# Nanobody design against a cupin type-2 domain-containing protein

The target is a bacterial cupin type-2 domain-containing protein.

Target sequence: MEIIKMDQLKGTERWEGITVKKILKNEDTQVMNLVLQPGDKVPEHSVPVNVFFYIVEGKGTLRIGDEKKVVEAKDIIPCTPNTKMSLQADQGEKFVVLNIKTPSL

Starting nanobody, numbered sequentially along the chain: QVQLQESGGGVVGPGGSLRLACAFSGRTFDDYLIAWFRQTPGEERDFVAAINWKGNRASYGDFVEGRFTITRDNAKNTVNLQMNFLKPEDTADYYCAAVDVDFGLYFYDYWGQGTQVTVSS

Here is the predicted structure of the unmutated complex.
Amino acid sequence: MEIIKMDQLKGTERWEGITVKKILKNEDTQVMNLVLQPGDKVPEHSVPVNVFFYIVEGKGTLRIGDEKKVVEAKDIIPCTPNTKMSLQADQGEKFVVLNIKTPSL
Amino acid sequence: QVQLQESGGGVVGPGGSLRLACAFSGRTFDDYLIAWFRQTPGEERDFVAAINWKGNRASYGDFVEGRFTITRDNAKNTVNLQMNFLKPEDTADYYCAAVDVDFGLYFYDYWGQGTQVTVSS
């Protein structure tokens, strides 16, 4: 049984201070952990596969298509293929999410 | 520096065929998913097709309806879009785009200049 300890992964810095950690990737599933500092934003993007987000910690705003909503820890937010998405951490605390793609890219 | 260059656009009659090509250079091609988008003036880009890094999994926009086929040649660093049974509504600028598959976030950071496809009677 493999156990992946997210806090032990170094990650790579993107978009001026956002840490991106590769958690898991196989042909069927791709999981990334995003660690945003207060106010950080992941730019608008889309992918040709199903995505969902799981909010691990903190509070932020997700845009899915034309809809924006505030989300918080334990929320799950699906995004259908080719739908635009972006996310931004609230001011005041870190915003930690998982991004899950099925299948992988 | 990733560079993408489209070719193969042109003018055809309804029901005709065109083959678009996307040439990739500047980085390791196998690290990238390649997609095609199209755009008409005043509208947002529409997803046409995508092909994974291995070339064994493709996806298509709903409007394609089985008429287009995306293929990938990793030895030649190219992606092709075979477009059959073209309709006037397929008239658009066609762009290829690339995203690094290793980050799992999908943002099309690299775009070609586009190639025009015109379907007219």
């Amino acid at each position: 049984m493999e156990i992946i300890k997210m806090d032990q992964l170094k990650g790579t810095e993107r978009w001026e201070g956002i840490t991106v950690k590769k958690i898991l990737k196989n042909e069927d599933t791709q999981v990334m952990n995003l660690v945003l500092q207060p106010g950080d934003k992941v730019p608008e993007h889309s992918v040709p596969v199903n995505v969902f987000f799981y909010i691990v910690e903190g509070k932020g705003t997700l845009r899915i298509g034309d809809e924006k909503k505030v989300v918080e820890a334990k929320d799950i937010i699906p995004c259908t293929p080719n739908t635009k998405m972006s996310l931004q951490a609230d001011q005041g605390e870190k915003f930690v999410v998982l991004n899950i793609k099925t299948p992988s890219l | 520096q990733v560079q993408l260059q489209e070719s193969g656009g042109g003018v055809v009659g309804p029901g005709g065929s065109l083959r678009l090509a996307c040439a990739f250079s500047g980085r390791t091609f196998d690290d990238y998913l390649i997609a095609w988008f199209r755009q008409t003036p005043g509208e947002e880009r529409d997803f046409v097709a995508a092909i994974n890094w291995k070339g064994n999994r493709a996806s298509y926009g709903d409007f394609v309806e089985g008429r287009f086929t995306i293929t990938r040649d990793n030895a030649k660093n190219t992606v092709n879009l075979q477009m059959n049974f073209l309709k006037p509504e397929d008239t658009a600028d066609y762009y290829c785009a690339a995203v690094d598959v290793d980050f799992g976030l999908y943002f099309y950071d690299y775009w070609g200049q586009g190639t025009q496809v015109t379907v007219s009677s």

All structures and effects on binding are computed rather than measured, and may be mistaken.

## Step 1: F103->Y

F103->Y, in the binder's CDR3, leaves predicted affinity about the same. Neither version is placed reliably on the target, so the added hydroxyl cannot be assigned a partner. The starting design remains the running best.

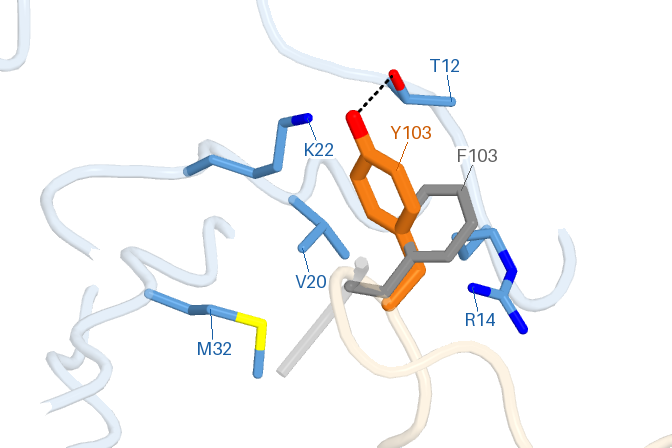
F103->Y near target R14, V20 and K22, with the old side chain gray, the new one orange and target residues blue. Each close-up shows one of several predicted models, with close polar atoms joined by dashes; the description keeps to bonds found in a majority of the models.

## Step 2: F103->L and Y106->R

With F103->L and Y106->R in CDR3, predicted affinity is lower. Two aromatic rings give way to a branched chain and a positive charge, but there is no dependable model of the complex to explain the decline.

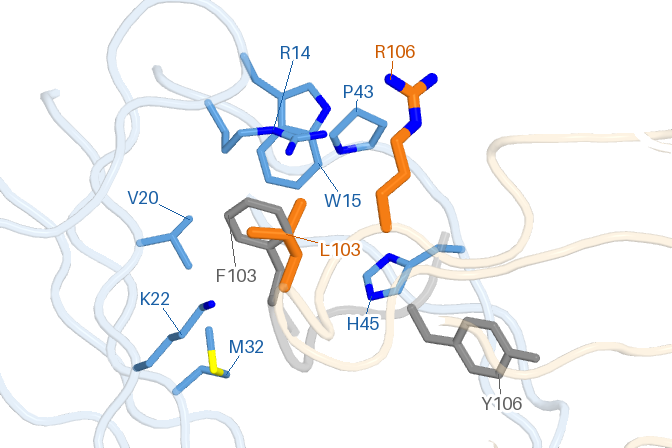
F103->L and Y106->R near target R14, W15 and K22.

## Step 3: F107->G

F107->G makes the binder far more likely to bind, by the model, and gives the new running best. The complex now has a well-defined arrangement, in which G107 of CDR3 only grazes target H45 and S46. Since glycine offers so little contact, it probably helps by removing an obstructing ring or letting the loop bend differently.

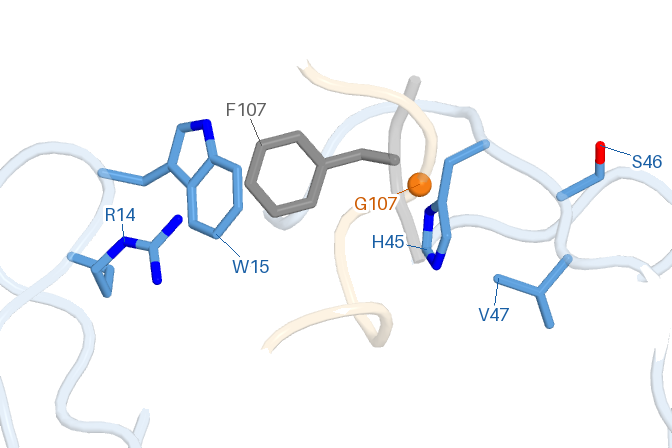
F107->G beside target H45, S46 and V47.

## Step 4: V101->Y and L105->Y

Predicted affinity decreases sharply with V101->Y and L105->Y, both in CDR3. In the running best, binder V101 lies against target L105 and hydrogen-bonds through its backbone to target K25 and Q30. Binder L105 meets target L34 and N99, with a backbone hydrogen bond to H45. The variant cannot be placed reliably, perhaps because one or both rings are too bulky.

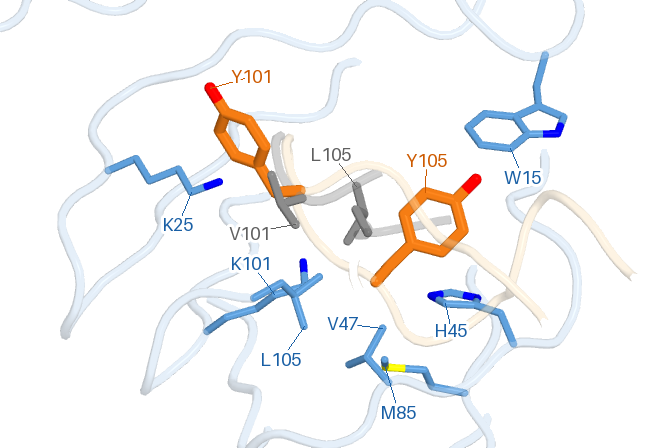
V101->Y and L105->Y laid onto the earlier design's pose, near target W15, K25 and H45.

## Step 5: L33->A and V101->M

Combining L33->A with V101->M has a strongly negative predicted effect. Binder L33, in CDR1, rests on target P48 and L105 beforehand, and no clear binding mode remains afterward. Alanine may leave a gap, or methionine may disturb the backbone bonds at binder position 101.

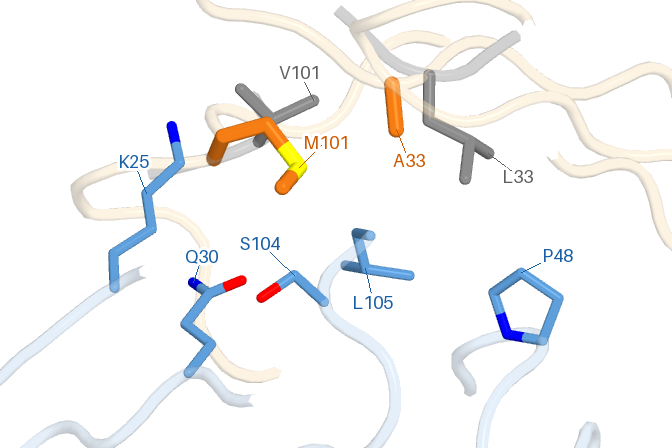
L33->A and V101->M near target Q30, P48 and L105.

## Step 6: R57->K and D102->T

The modelled interaction gets much weaker with R57->K and D102->T. Binder R57, in CDR2, contacts target P103 and hydrogen-bonds to the S104 backbone, while binder D102, in CDR3, forms salt bridges with target K22 and K25. Lysine keeps its site's charge and threonine does not, but the variant's placement is uncertain and neither change can be singled out.

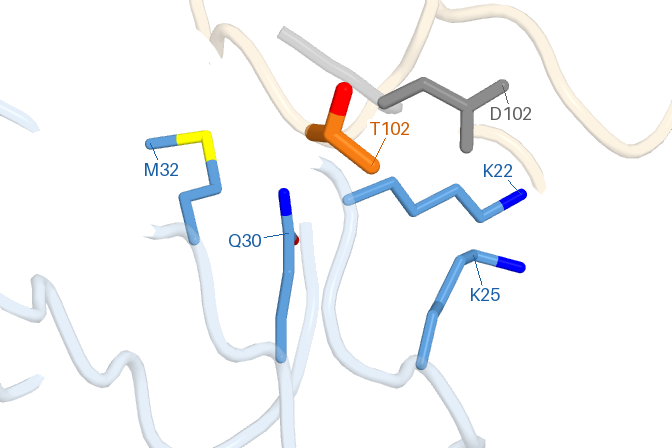
D102->T near target K22, K25 and Q30.

## Step 7: L33->F and D102->S

After L33->F and D102->S, predicted affinity is much lower, and the model finds no convincing complex. Phenylalanine may crowd target P48, where leucine fits, while serine cannot form salt bridges with the target lysines.

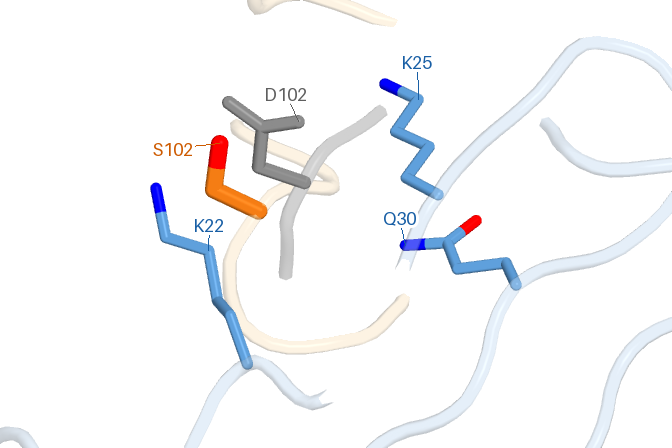
D102->S near target K22, K25 and Q30.

## Step 8: L33->M and G104->Y

A binder carrying L33->M and G104->Y is far less likely to bind, by the model. G104 in CDR3 brushes target V47, K101 and L105, so there may be no room for a ring. Methionine could also fit target P48 less well, but the variant has no trustworthy contacts to decide between these explanations.

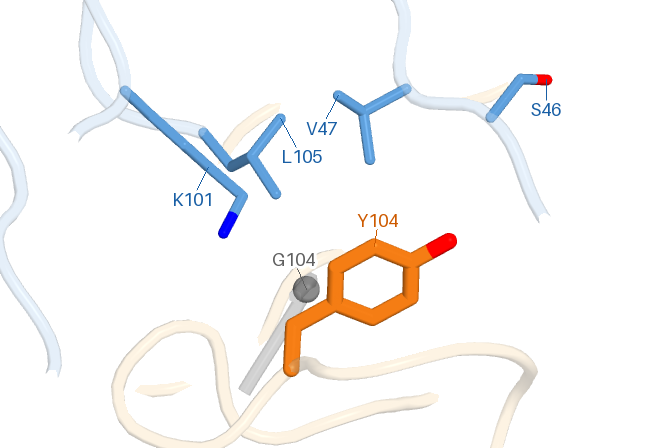
G104->Y among target V47, K101 and L105.

## Step 9: R57->F

Predicted affinity decreases with R57->F. The ring keeps contact with target P103 and reaches V49, but cannot hydrogen-bond to the S104 backbone. Binder F103 also loses contact with target V20. The new nonpolar packing apparently does not repay these losses.

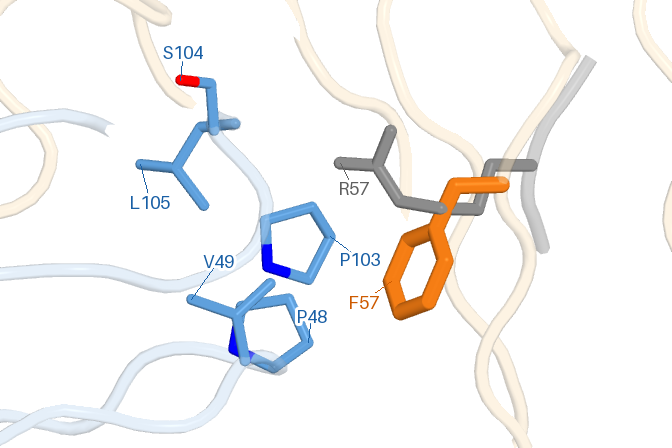
R57->F beside target V49, P103 and S104.

## Step 10: V101->G and L105->N

The predicted effect of V101->G with L105->N is strongly negative, and the binder's position becomes uncertain. Both changes remove nonpolar surface, which plausibly costs the packing against target L105 and L34, respectively.

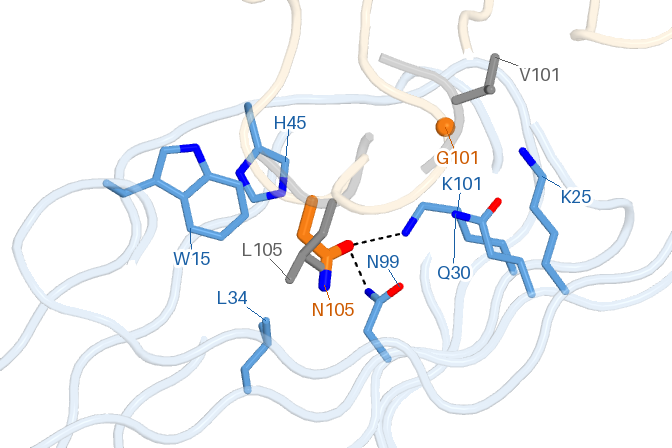
V101->G and L105->N near target K25, L34 and H45.

## Step 11: D102->Q

D102->Q leaves the modelled interaction essentially unchanged and is not kept. Both salt bridges give way to glancing contacts with target K22, K25, Q30 and M32. The negative charge thus seems dispensable, and its loss alone is unlikely to explain steps 6 and 7.

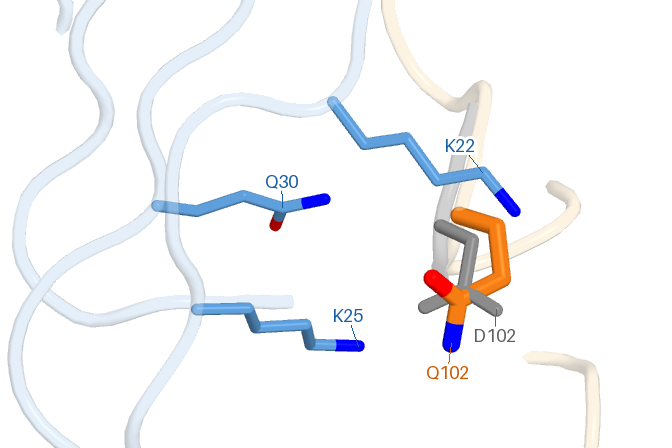
D102->Q near target K22, K25 and Q30.

## Step 12: L33->R and L105->V

L33->R with L105->V gives much lower predicted affinity, and no reliable complex emerges. Arginine brings a charge to the nonpolar contact with target P48 and L105, while valine shortens the side chain facing target L34. Either could be responsible on this evidence.

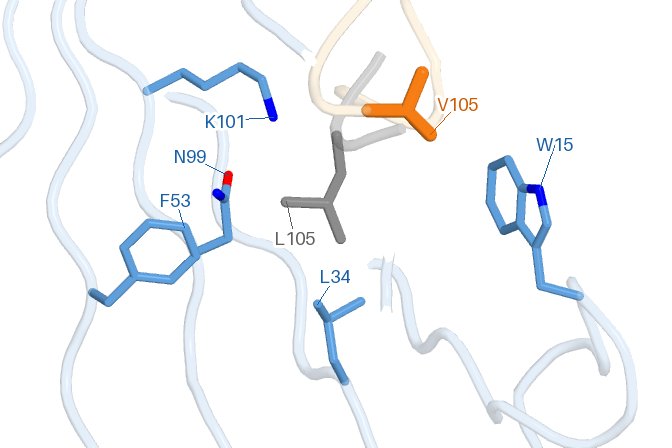
L105->V laid onto the earlier design's pose, near target W15, L34 and N99.

## Step 13: F103->Y and L105->V

Predicted affinity increases with F103->Y and L105->V, and both join the running best. Binder Y103 keeps the ring's contacts with target R14 and K22, though not V20 in this model. Binder V105 trades target N99 for M32, retaining L34 and the backbone bond to H45. Neither change can take sole credit, but valine's acceptance here points to L33->R as the likelier problem in step 12.

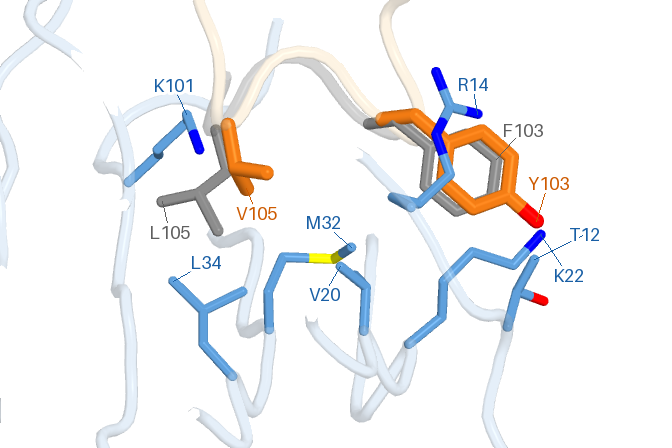
F103->Y and L105->V near target R14, K22, M32 and L34.

## Step 14: V99->L

With V99->L in CDR3, the modelled interaction gets stronger, and the change is carried forward. Valine makes no consistent contact, whereas leucine reaches target V47 and L105. Its extra carbon probably fills a gap beside these nonpolar residues.

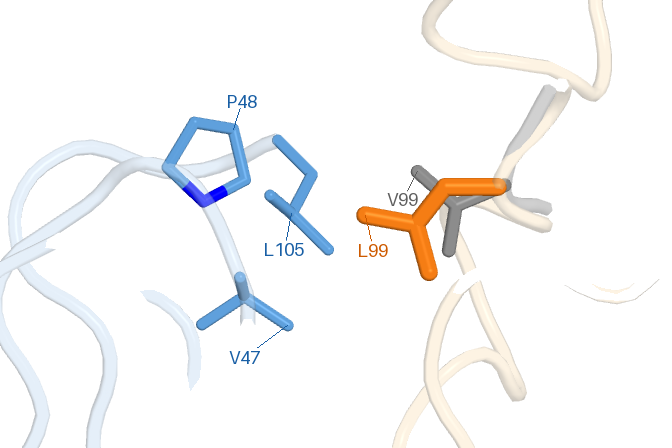
V99->L beside target V47, P48 and L105.

## Step 15: W53->S and Y106->D

W53->S and Y106->D together have a positive predicted effect and enter the running best. In CDR2, serine gives up tryptophan's faint contact with target L105, a residue that binder L33 also stops packing against. In CDR3, aspartate loses tyrosine's contact with target P43, keeps W15 and adds a salt bridge to R14. That charge pairing may help, but so may removing the bulky tryptophan.

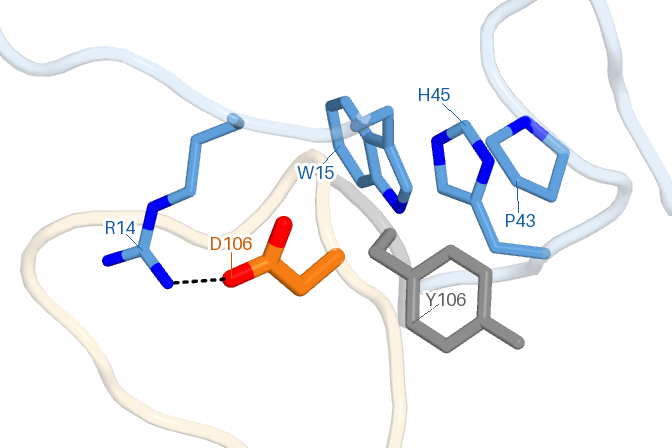
Y106->D near target R14, W15 and P43.

## Step 16: Y108->L

Predicted affinity is far lower with Y108->L. This CDR3 tyrosine only skims target S46 and P48, and leucine still skims S46. So small a difference in contacts does not explain the result.

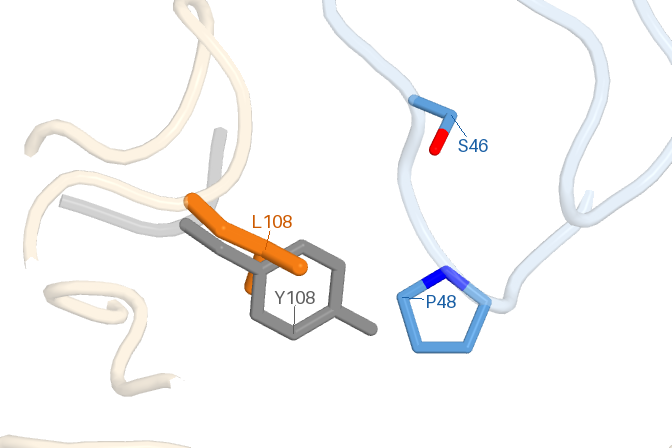
Y108->L beside target S46 and P48.

## Step 17: L33->S and V105->I

L33->S and V105->I make the modelled interaction much weaker. Serine hardly reaches target P48. Isoleucine keeps target W15 but exchanges L34 for V20 and loses the backbone bond to H45.

Elsewhere, binder L99 loses target V47 and binder D102 loses its salt bridge to target K25, while binder R57 gains bonds to target E27 and D28. These scattered differences suggest that the whole binder shifts.

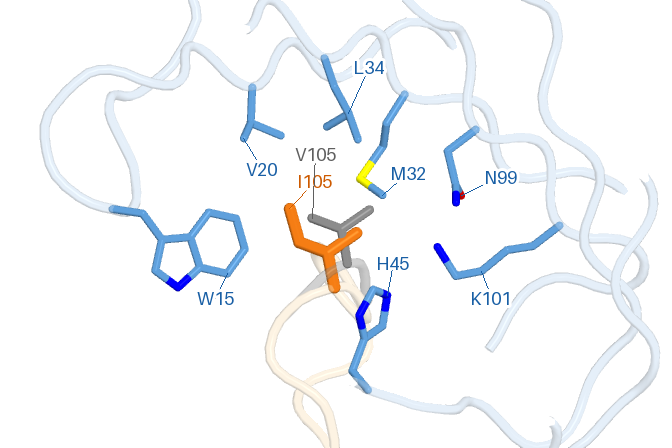
V105->I among target W15, V20, L34 and H45.

## Step 18: D106->S

The predicted effect of D106->S is neutral, so the running best stands. Serine still lies against target W15, but the salt bridge to R14 disappears, as does that between binder D102 and target K22. This argues against the R14 bridge being the main source of the gain in step 15.

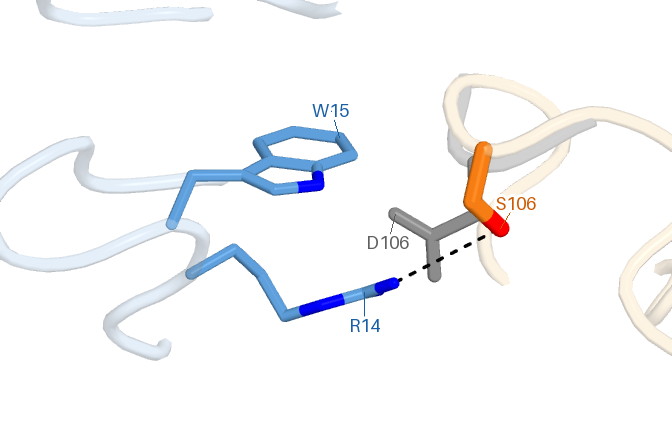
D106->S beside target R14 and W15.

## The design with W53->S, V99->L, F103->Y, L105->V, Y106->D and F107->G

The overall best is the design from step 15: QVQLQESGGGVVGPGGSLRLACAFSGRTFDDYLIAWFRQTPGEERDFVAAINSKGNRASYGDFVEGRFTITRDNAKNTVNLQMNFLKPEDTADYYCAALDVDYGVDGYDYWGQGTQVTVSS

Its predicted affinity is far higher than that of the start, and its interface is modelled with confidence. In this complex, binder Y103 touches target V20 and hydrogen-bonds to T12. Binder F47 and A50 join L33 around target P48, while binder E44 and K54 form salt bridges with target K84 and E27, respectively.

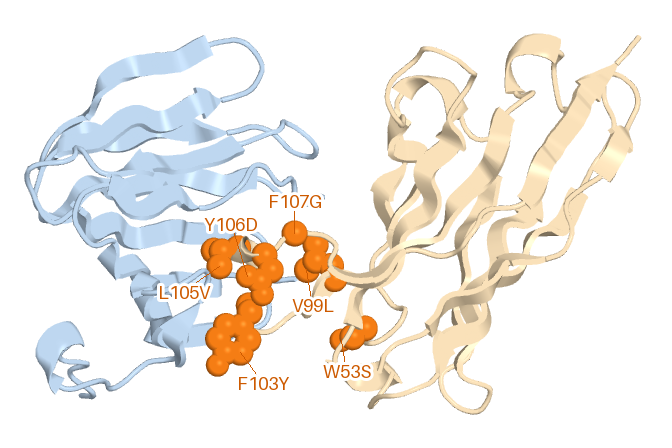
The final complex, with the target pale blue, the binder pale orange and side chains that differ from the start as orange spheres.

## What the predictions favor

The predictions favor an interface carried mainly by CDR3. The clearest single gains come from glycine in place of phenylalanine at binder position 107 and from leucine at 99, which reaches target V47 and L105. Binder Y108 and R57 are worth keeping, since replacing either alone lowers predicted affinity.

Paired changes give less certain support for binder L33 against target P48, an aromatic ring at binder 103 along target R14 and K22, and compact nonpolar side chains at binder 101 and 105, whose backbones bond to target K25, Q30 and H45. Charge appears less important at binder 102 and 106, which accept glutamine and serine, respectively.

The substitutions to avoid are those at binder L33 and V101, a bulky residue at 104, and tyrosine, asparagine or isoleucine at 105. Each accompanies a large predicted loss, although always alongside a second change.